# Shaping a nanobody against an earthworm lectin

The surface this nanobody covers is made almost entirely of loops. It offers prolines and aliphatic side chains to lie against, amides and backbone groups for hydrogen bonding, and some charged residues. It belongs to the 29-kDa galactose-binding lectin of the earthworm Lumbricus terrestris, and the sequence used here may be a single domain of that protein.

Target sequence: MKPKFFYIKSELNGKVLDIEGQNPAPGSKIITWDQKKGPTAVNQLWYTDQQGVIRSKLNDFAIDASHEQIETQPFDPNNPKRAWIVSGNTIAQLSDRDIVLDIIKSDKEAGAHICAWKQHGGPNQKFIIESE

Starting nanobody: QVQLVESGGGLVQAGASLRLSCAASGSIDSVELIYVGWYRQAPGKQRELVAAITIENGKANYADSVKGRFTISRDRAKNMVYLQMNSLKPEDTAVYYCNFGYIDDDEFKRSWGQGTQVTVSS

Backbone model:
Amino acid sequence: MKPKFFYIKSELNGKVLDIEGQNPAPGSKIITWDQKKGPTAVNQLWYTDQQGVIRSKLNDFAIDASHEQIETQPFDPNNPKRAWIVSGNTIAQLSDRDIVLDIIKSDKEAGAHICAWKQHGGPNQKFIIESE
Amino acid sequence: QVQLVESGGGLVQAGASLRLSCAASGSIDSVELIYVGWYRQAPGKQRELVAAITIENGKANYADSVKGRFTISRDRAKNMVYLQMNSLKPEDTAVYYCNFGYIDDDEFKRSWGQGTQVTVSS
């Protein structure tokens, strides 16, 4: 059975998590961008694996928060910075649910940068899961 | 579907060069390519991306471990993708897989070849 794909839409700016440039290489930036529809949206589509970890439809990579700006990297079960899950209206680190994805400086523009930050409940840390 | 067949692997000494080829066939002329690339998998390790060309902008991207030694290229007319591997090290020993990401019939799909073995002896 194929996984169910979804967008991760920011409550702050209505934009979705996007792998910049549709780049399948490790270290590709994940930014907010205007939502696309159709098959070219593959770099904005995600699914959860059997452990609930978010993976990209583009290449099965995980979200990595080793740097200030999040990026795609191969999933590594021994690296907690690569295990992110849907947790209510946040995207939380599997190993520490108080650490969530955060739109840096609450930037409402396309191309906004995203980091991992301590949960504070602001709209820049709130996301809606929208089915494809 | 797009079918991929790799060739050009073999056993070489450290410092040698090899050129891998990936021939695409099947529906290759009717799909919209998103990326083309090479992965490798060493024994006991996860499959890792080695090099890819993103079709939208034509840019080549490389794993850090191969930058400056490996070059990806494509021949669009022949539906071929190549990996030129120079200054090979024992650490490059792996099965190398060609991988294309593409849109076919309004659906994103990925195709993999069966792989070609590269073995670099010290």

Nothing here is measured: all structures and outcomes are computed predictions. Residues are numbered sequentially along each chain, not by an antibody convention.

The site includes the target's G21 to P26 loop, its P39, T40 and V42, and its K57 to D60 segment, along with K2 and F75. The binder meets it with its three variable loops (CDR1, CDR2 and CDR3) and part of its framework. Each variant is built on the best design so far, called the template, and compared with it. All replacements are in the binder.

## 1. E56->H

The replacement E56->H, in CDR2, is favored by the calculation. The original glutamate only grazes target G21 and Q22. Histidine lies against both and forms a hydrogen bond to the backbone of G21.

A flexible, charged carboxylate is costly to pull out of water, and these target residues offer no opposite charge in return. Histidine probably suits them because it combines a flat surface with nitrogens that can hydrogen-bond. H56 joins the template.

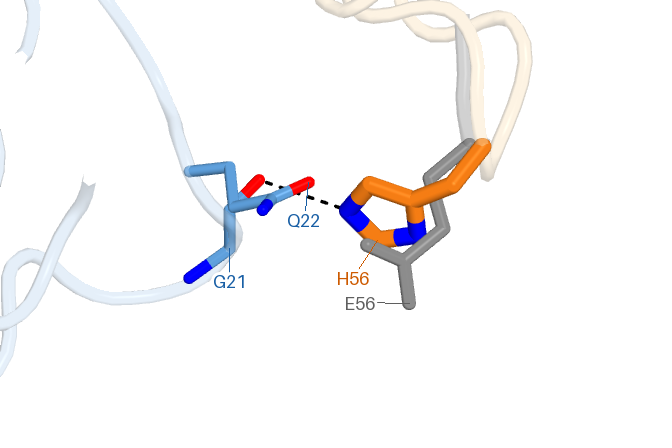
E56->H beside target G21 and Q22, with the old side chain in gray, the new one in orange and target residues in blue. The close-ups each come from a single predicted structure, whose polar contacts are dashed; some don't hold up in repeat predictions, and the text doesn't count them.

## 2. F108->Y

With F108->Y in CDR3, the variant is a better predicted binder. Phenylalanine rests on target V42, K57 and L58. Tyrosine keeps those contacts and adds a hydrogen bond to the backbone of L58, while binder Y35 loses its own bond to that residue's backbone.

The likely advantage is that the ring still covers a largely nonpolar patch while the added hydroxyl reaches a polar group beside it. Y108 is carried forward.

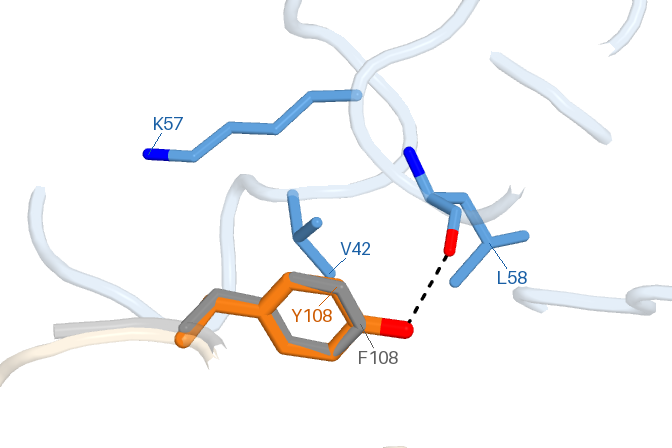
F108->Y with target V42, K57 and L58.

## 3. H56->K and Y108->V

Combining H56->K in CDR2 with Y108->V in CDR3 is predicted to be severely damaging. In the template, H56 engages target G21 and Q22, and Y108 covers target V42, K57 and L58. The variant cannot be placed reliably on the target, so its contacts are unknown.

Both replacements remove a ring that also makes a hydrogen bond, but this comparison cannot divide the blame between them. The template is unchanged.

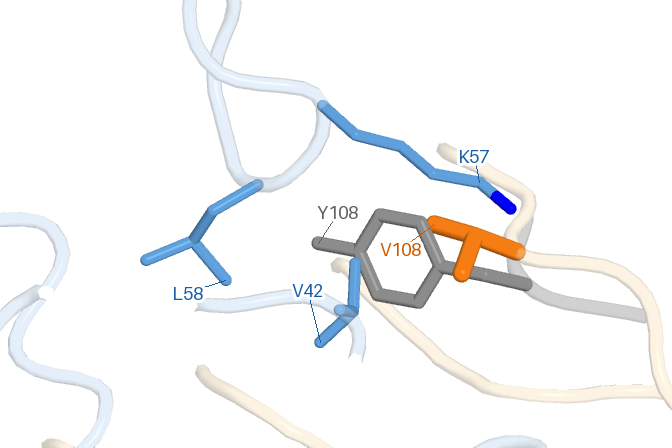
Y108->V with target V42, K57 and L58.

## 4. T54->G

The CDR2 replacement T54->G gives a poorer predicted binder. Threonine sits against target Q22, whereas glycine only brushes target G21 and N23. The effect spreads along the loop: binder H56 loses its bond to G21 and its contact with Q22, and binder N61 loses its hydrogen bond to N23. The backbone of binder K59 bonds to N23 instead.

Glycine removes the side chain and frees the backbone, so threonine may be helping to hold CDR2 in a shape its neighbors rely on. T54 stays.

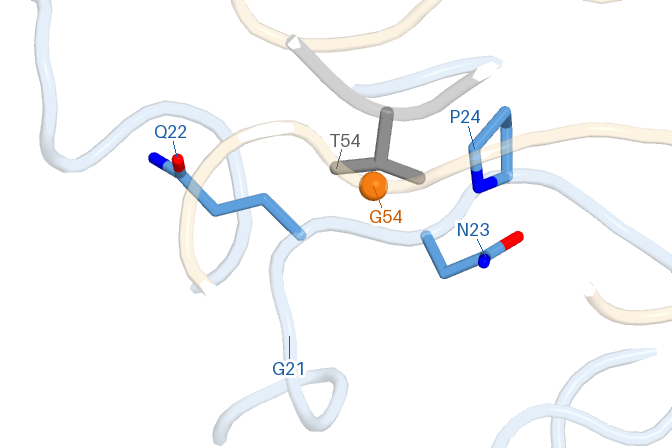
T54->G near target G21, Q22, N23 and P24.

## 5. I34->Q and Y35->N

The adjacent CDR1 replacements I34->Q and Y35->N are strongly disfavored by the calculation. In the template, I34 touches target Q22, and Y35 lies against target P24 and L58. No dependable complex emerges for the variant.

Polar amides are plausibly poor substitutes for this much hydrophobic surface, particularly opposite proline and leucine, although neither replacement is isolated here. Neither is kept.

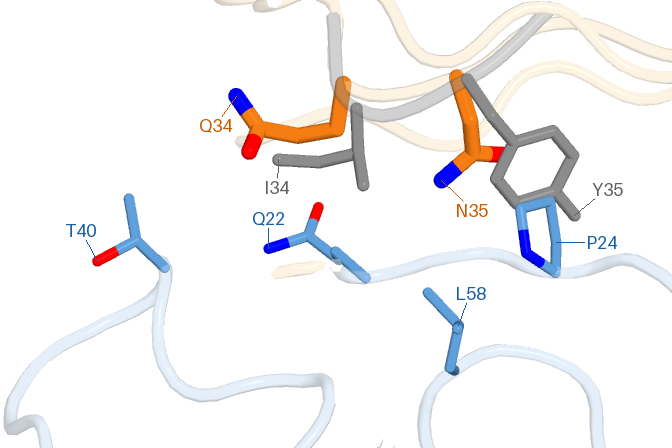
I34->Q and Y35->N with target Q22, P24, T40 and L58.

## 6. I103->P

Introducing I103->P into CDR3 makes a far poorer predicted binder. Isoleucine leans on target P39 and T40, and with proline the model finds no convincing binding arrangement.

Proline is also nonpolar, but it reaches less far, restricts the backbone and lacks an amide hydrogen. It may therefore both remove the local contact and distort CDR3. The template retains I103.

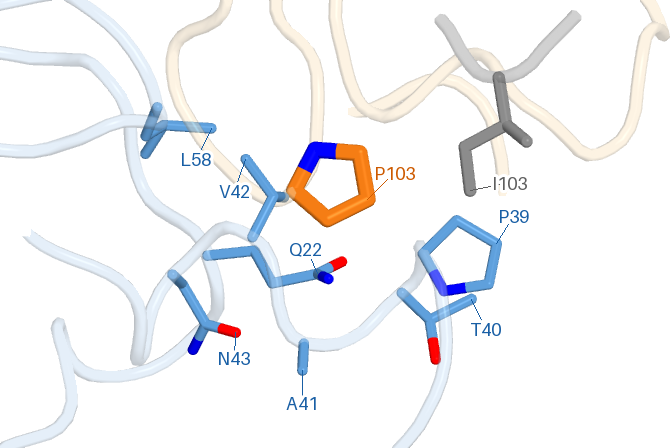
I103->P, with the variant laid onto the earlier design's pose, among target residues including P39, T40 and V42.

## 7. Y35->R

The calculation strongly disfavors Y35->R in CDR1. The tyrosine it replaces contacts target P24 and L58, and the variant's position on the target is too uncertain to assign contacts to arginine.

Arginine is large too, so bulk alone seems insufficient. An aromatic face is a natural partner for proline and leucine, whereas neither can compensate a positive charge. Y35 remains in the template.

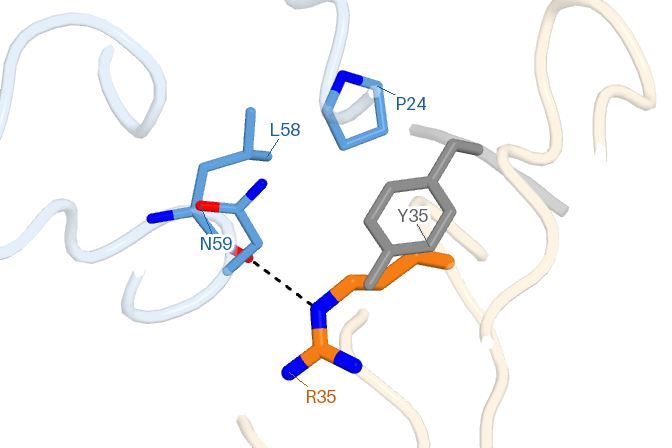
Y35->R with target P24, L58 and N59.

## 8. N61->V

The variant carrying N61->V in CDR2 is a poorer predicted binder. Asparagine hydrogen-bonds to target N23 and touches target A25. Valine preserves the A25 contact, but its side chain cannot make the bond.

No other contacts change, which points to that hydrogen bond as the useful feature of this position. Making an interface residue more hydrophobic need not help when its partner is polar. N61 is retained.

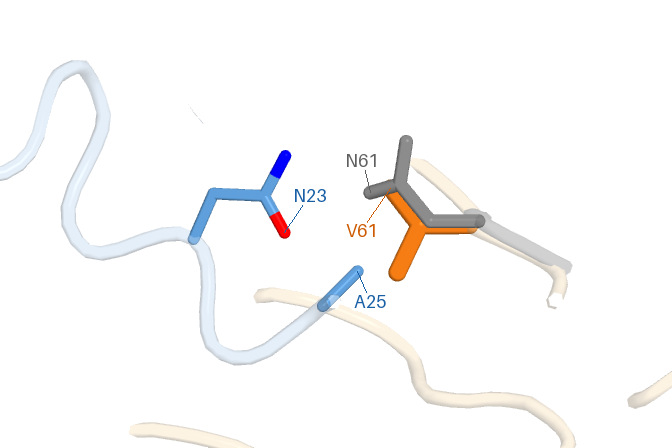
N61->V beside target N23 and A25.

## 9. Y108->L

The CDR3 replacement Y108->L is predicted to be very damaging. Tyrosine spans target V42, K57 and L58 and bonds to the L58 backbone, while the leucine variant has no trustworthy placement.

The starting phenylalanine reaches the same patch without a hydroxyl, so the missing hydrogen bond is unlikely to be the whole explanation. Leucine probably lacks the reach and flat surface of a ring. The template keeps Y108.

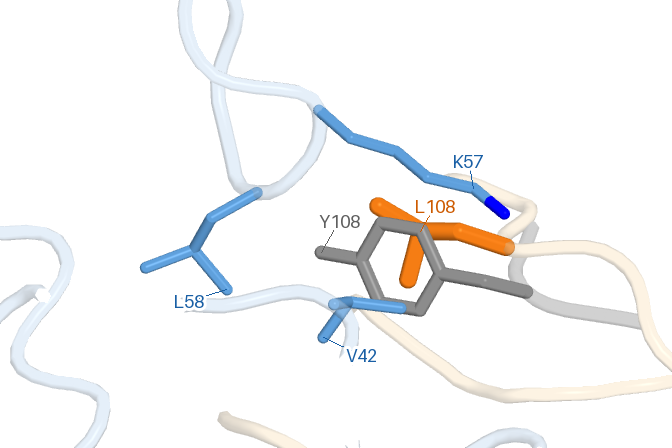
Y108->L with target V42, K57 and L58.

## 10. I103->H

The replacement I103->H, in CDR3, is disfavored by the calculation. Isoleucine contacts target P39 and T40. Histidine keeps P39, bonds to its backbone, and trades T40 for V42. Elsewhere, binder I34 gains contact with target V42, and binder H56 switches its hydrogen bond from the target's G21 backbone to Q22.

These contacts do not clearly explain the decline. The cost of burying a more polar side chain may contribute, and a new hydrogen bond is evidently no guarantee of improvement. I103 stays.

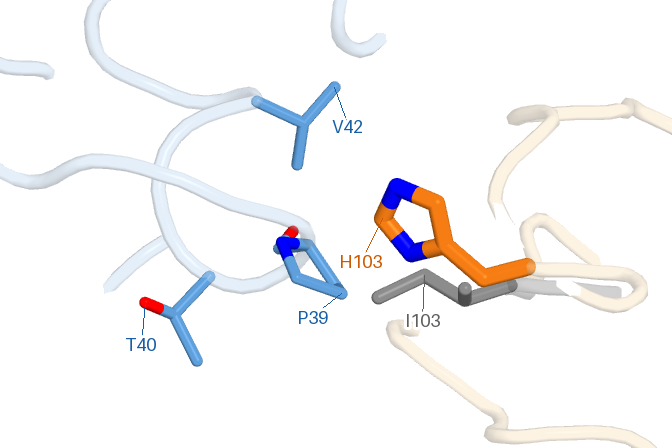
I103->H with target P39, T40 and V42.

## 11. T54->L and Y108->I

Together, T54->L in CDR2 and Y108->I in CDR3 yield a much poorer predicted binder. The template's T54 meets target Q22, and its Y108 meets target V42, K57 and L58. The prediction is too uncertain to say what the new side chains touch.

Losing the ring at binder position 108 could be enough, as it appears to be with leucine, so little can be concluded about T54->L itself. Both replacements are dropped.

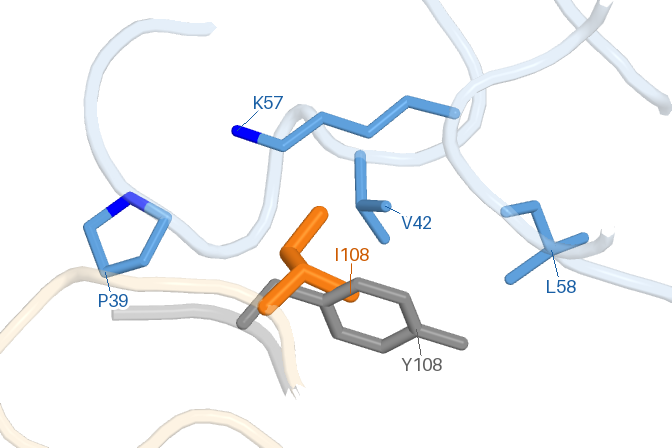
Y108->I, with the variant laid onto the earlier design's pose, near target P39, V42, K57 and L58.

## 12. Y108->L and R110->L

Pairing Y108->L with R110->L, both in CDR3, is strongly disfavored by the calculation. Along with the tyrosine over target V42, K57 and L58, this removes an arginine that lies along target N59 and forms a salt bridge with target D60. No reliable binding geometry results.

Leucine cannot form that salt bridge. However, Y108->L alone already has a large effect in variant 9, so the value of R110 remains unresolved. The template stands.

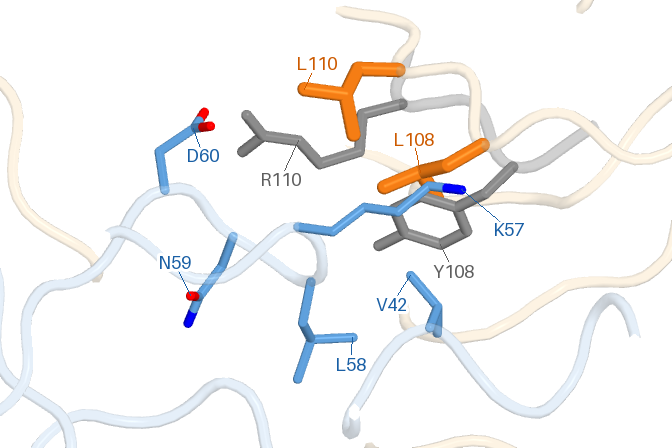
Y108->L and R110->L with target V42, K57, L58, N59 and D60.

## 13. I103->R

Placing I103->R in CDR3 is predicted to be highly damaging. Where isoleucine fits against target P39 and T40, arginine leaves the model unable to settle on a complex.

A long, charged side chain is probably a poor match for this uncharged spot. Taken with proline and histidine, the result suggests a preference for a compact hydrophobic residue with an ordinary backbone. I103 is kept.

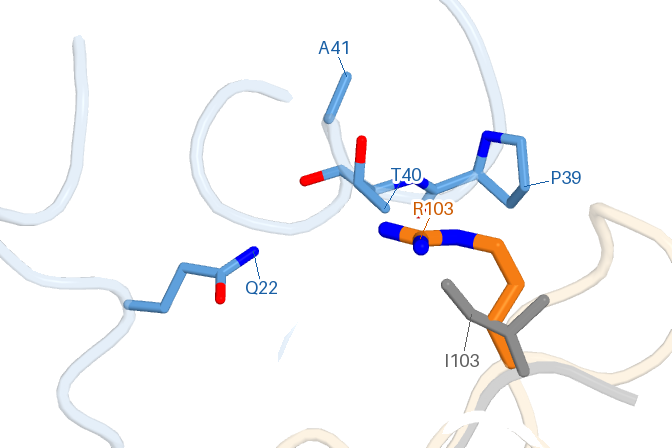
I103->R, with the variant laid onto the earlier design's pose, near target Q22, P39, T40 and A41.

## 14. A52->V and G101->A

Combining A52->V in CDR2 with G101->A in CDR3 is predicted to be advantageous. Binder A52 scarcely reaches target P24, whereas valine sits against it. Binder position 101 makes no consistent target contact before or after. Binder Y35 also regains its hydrogen bond to the target's L58 backbone, while binder framework residue L49 loses contact with target A25.

Valine may fill spare room beside the proline, and alanine may steady CDR3 by limiting its flexibility. Neither is tested alone, so the credit belongs to the pair. Both enter the template.

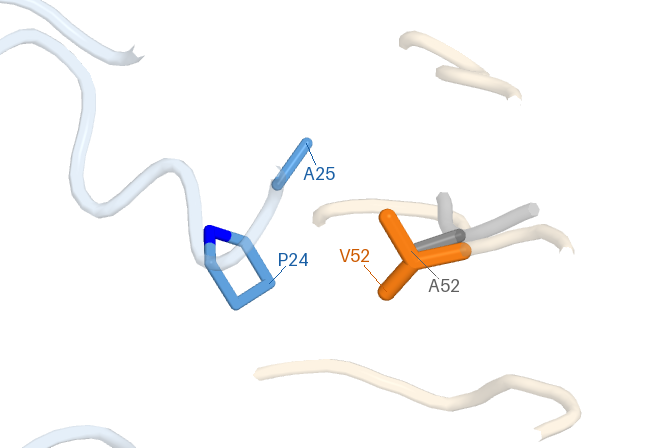
A52->V beside target P24 and A25.

## 15. Y108->V

On the updated template, Y108->V in CDR3 gives a far poorer predicted binder. Valine still touches target K57, but loses tyrosine's contacts with V42 and L58 and its backbone hydrogen bond.

The rest of the interface shifts too. Binder Y35 and H56 lose their bonds to target L58 and G21, and binder L49 moves from target P26 to A25. New contacts of binder I34 with target V42 and binder E107 with target K2 do not compensate. Valine appears too short to span the patch, and the ring may help seat the whole binder. Y108 stays.

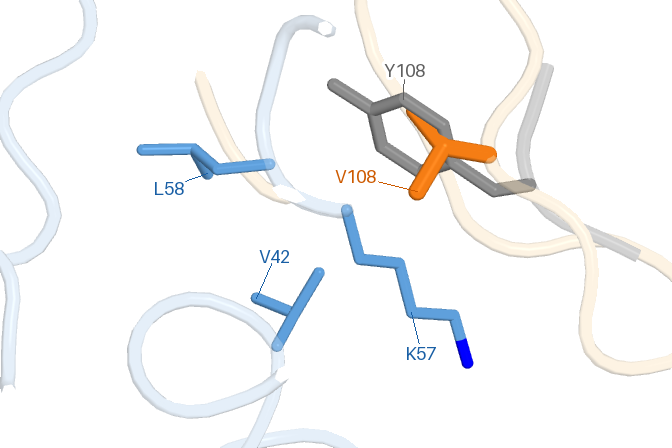
Y108->V, with the old binder laid onto the new pose, beside target V42, K57 and L58.

## 16. D106->S

The CDR3 replacement D106->S is predicted to be tolerated, with essentially no change. Aspartate and serine alike make only glancing contact with target P39.

The charge at this peripheral position seems to contribute little, and either small polar residue serves. With no clear gain, the template keeps D106.

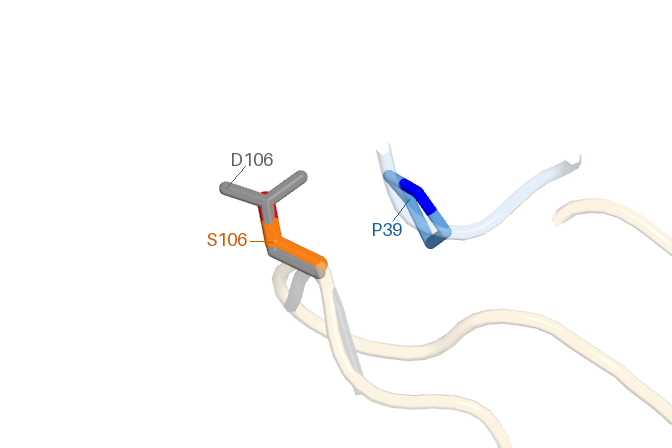
D106->S near target P39.

## 17. Y35->N and N61->Q

The calculation strongly disfavors Y35->N in CDR1 combined with N61->Q in CDR2. Binder N35 keeps tyrosine's contact with target P24, but no longer touches L58 or bonds to its backbone. Binder Q61 preserves both the hydrogen bond to target N23 and the contact with A25. Binder H56 also stops lying against target G21.

The loss of target L58 makes the shorter residue at binder position 35 the likelier cause, though a cost from glutamine cannot be excluded. Neither replacement is adopted.

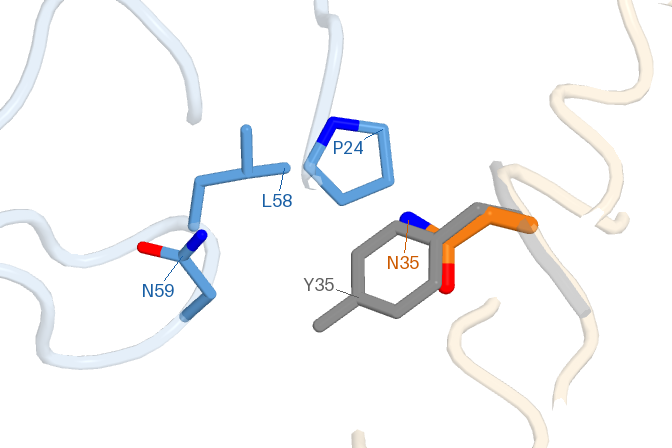
Y35->N with target P24, L58 and N59.

## The final design

The best design is variant 14, which carries A52->V, E56->H, G101->A and F108->Y. It is a far better predicted binder than the starting nanobody, and its interface is modelled with confidence.

Final nanobody: QVQLVESGGGLVQAGASLRLSCAASGSIDSVELIYVGWYRQAPGKQRELVAVITIHNGKANYADSVKGRFTISRDRAKNMVYLQMNSLKPEDTAVYYCNFAYIDDDEYKRSWGQGTQVTVSS

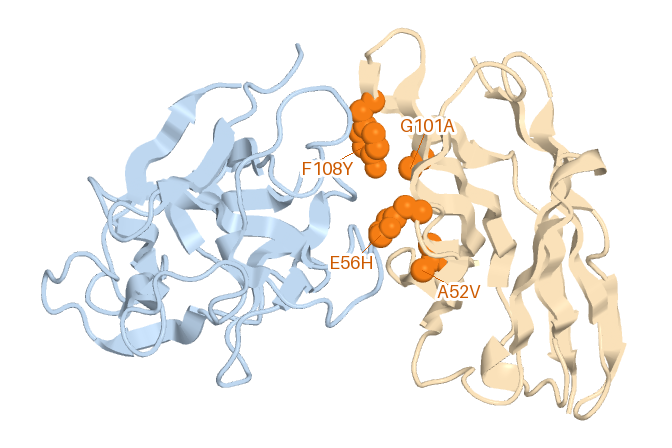
The whole final complex, with the target in pale blue, the binder in pale orange and side chains that differ from the start as orange spheres.

## What this target wants from a binder

The predictions favor aromatic rings around target L58. Binder Y108 covers target V42, K57 and L58, binder Y35 covers target P24 and L58, and both hydrogen-bond to the L58 backbone. The target's prolines are also met by aliphatic side chains: binder I103 at P39, V52 at P24 and L49 at P26. Of these, I103 outperforms every alternative tried, V52 is supported only together with A101, and L49 is untested.

Along target G21 to N23, the calculation prefers polar partners: histidine at binder position 56, a hydrogen-bonding amide at 61, and threonine over glycine at 54. Binder E107 and R110 form modelled salt bridges with target K2 and D60, although no variant isolates their worth.

The changes to avoid, by these predictions, are aliphatic residues at binder position 108, arginine and probably asparagine at 35, and proline, histidine or arginine at 103. Glycine at 54 and valine at 61 are disfavored as well. The favored binder lays rings and compact hydrophobic groups on the target's nonpolar patches while keeping hydrogen-bond partners for the loops beside them.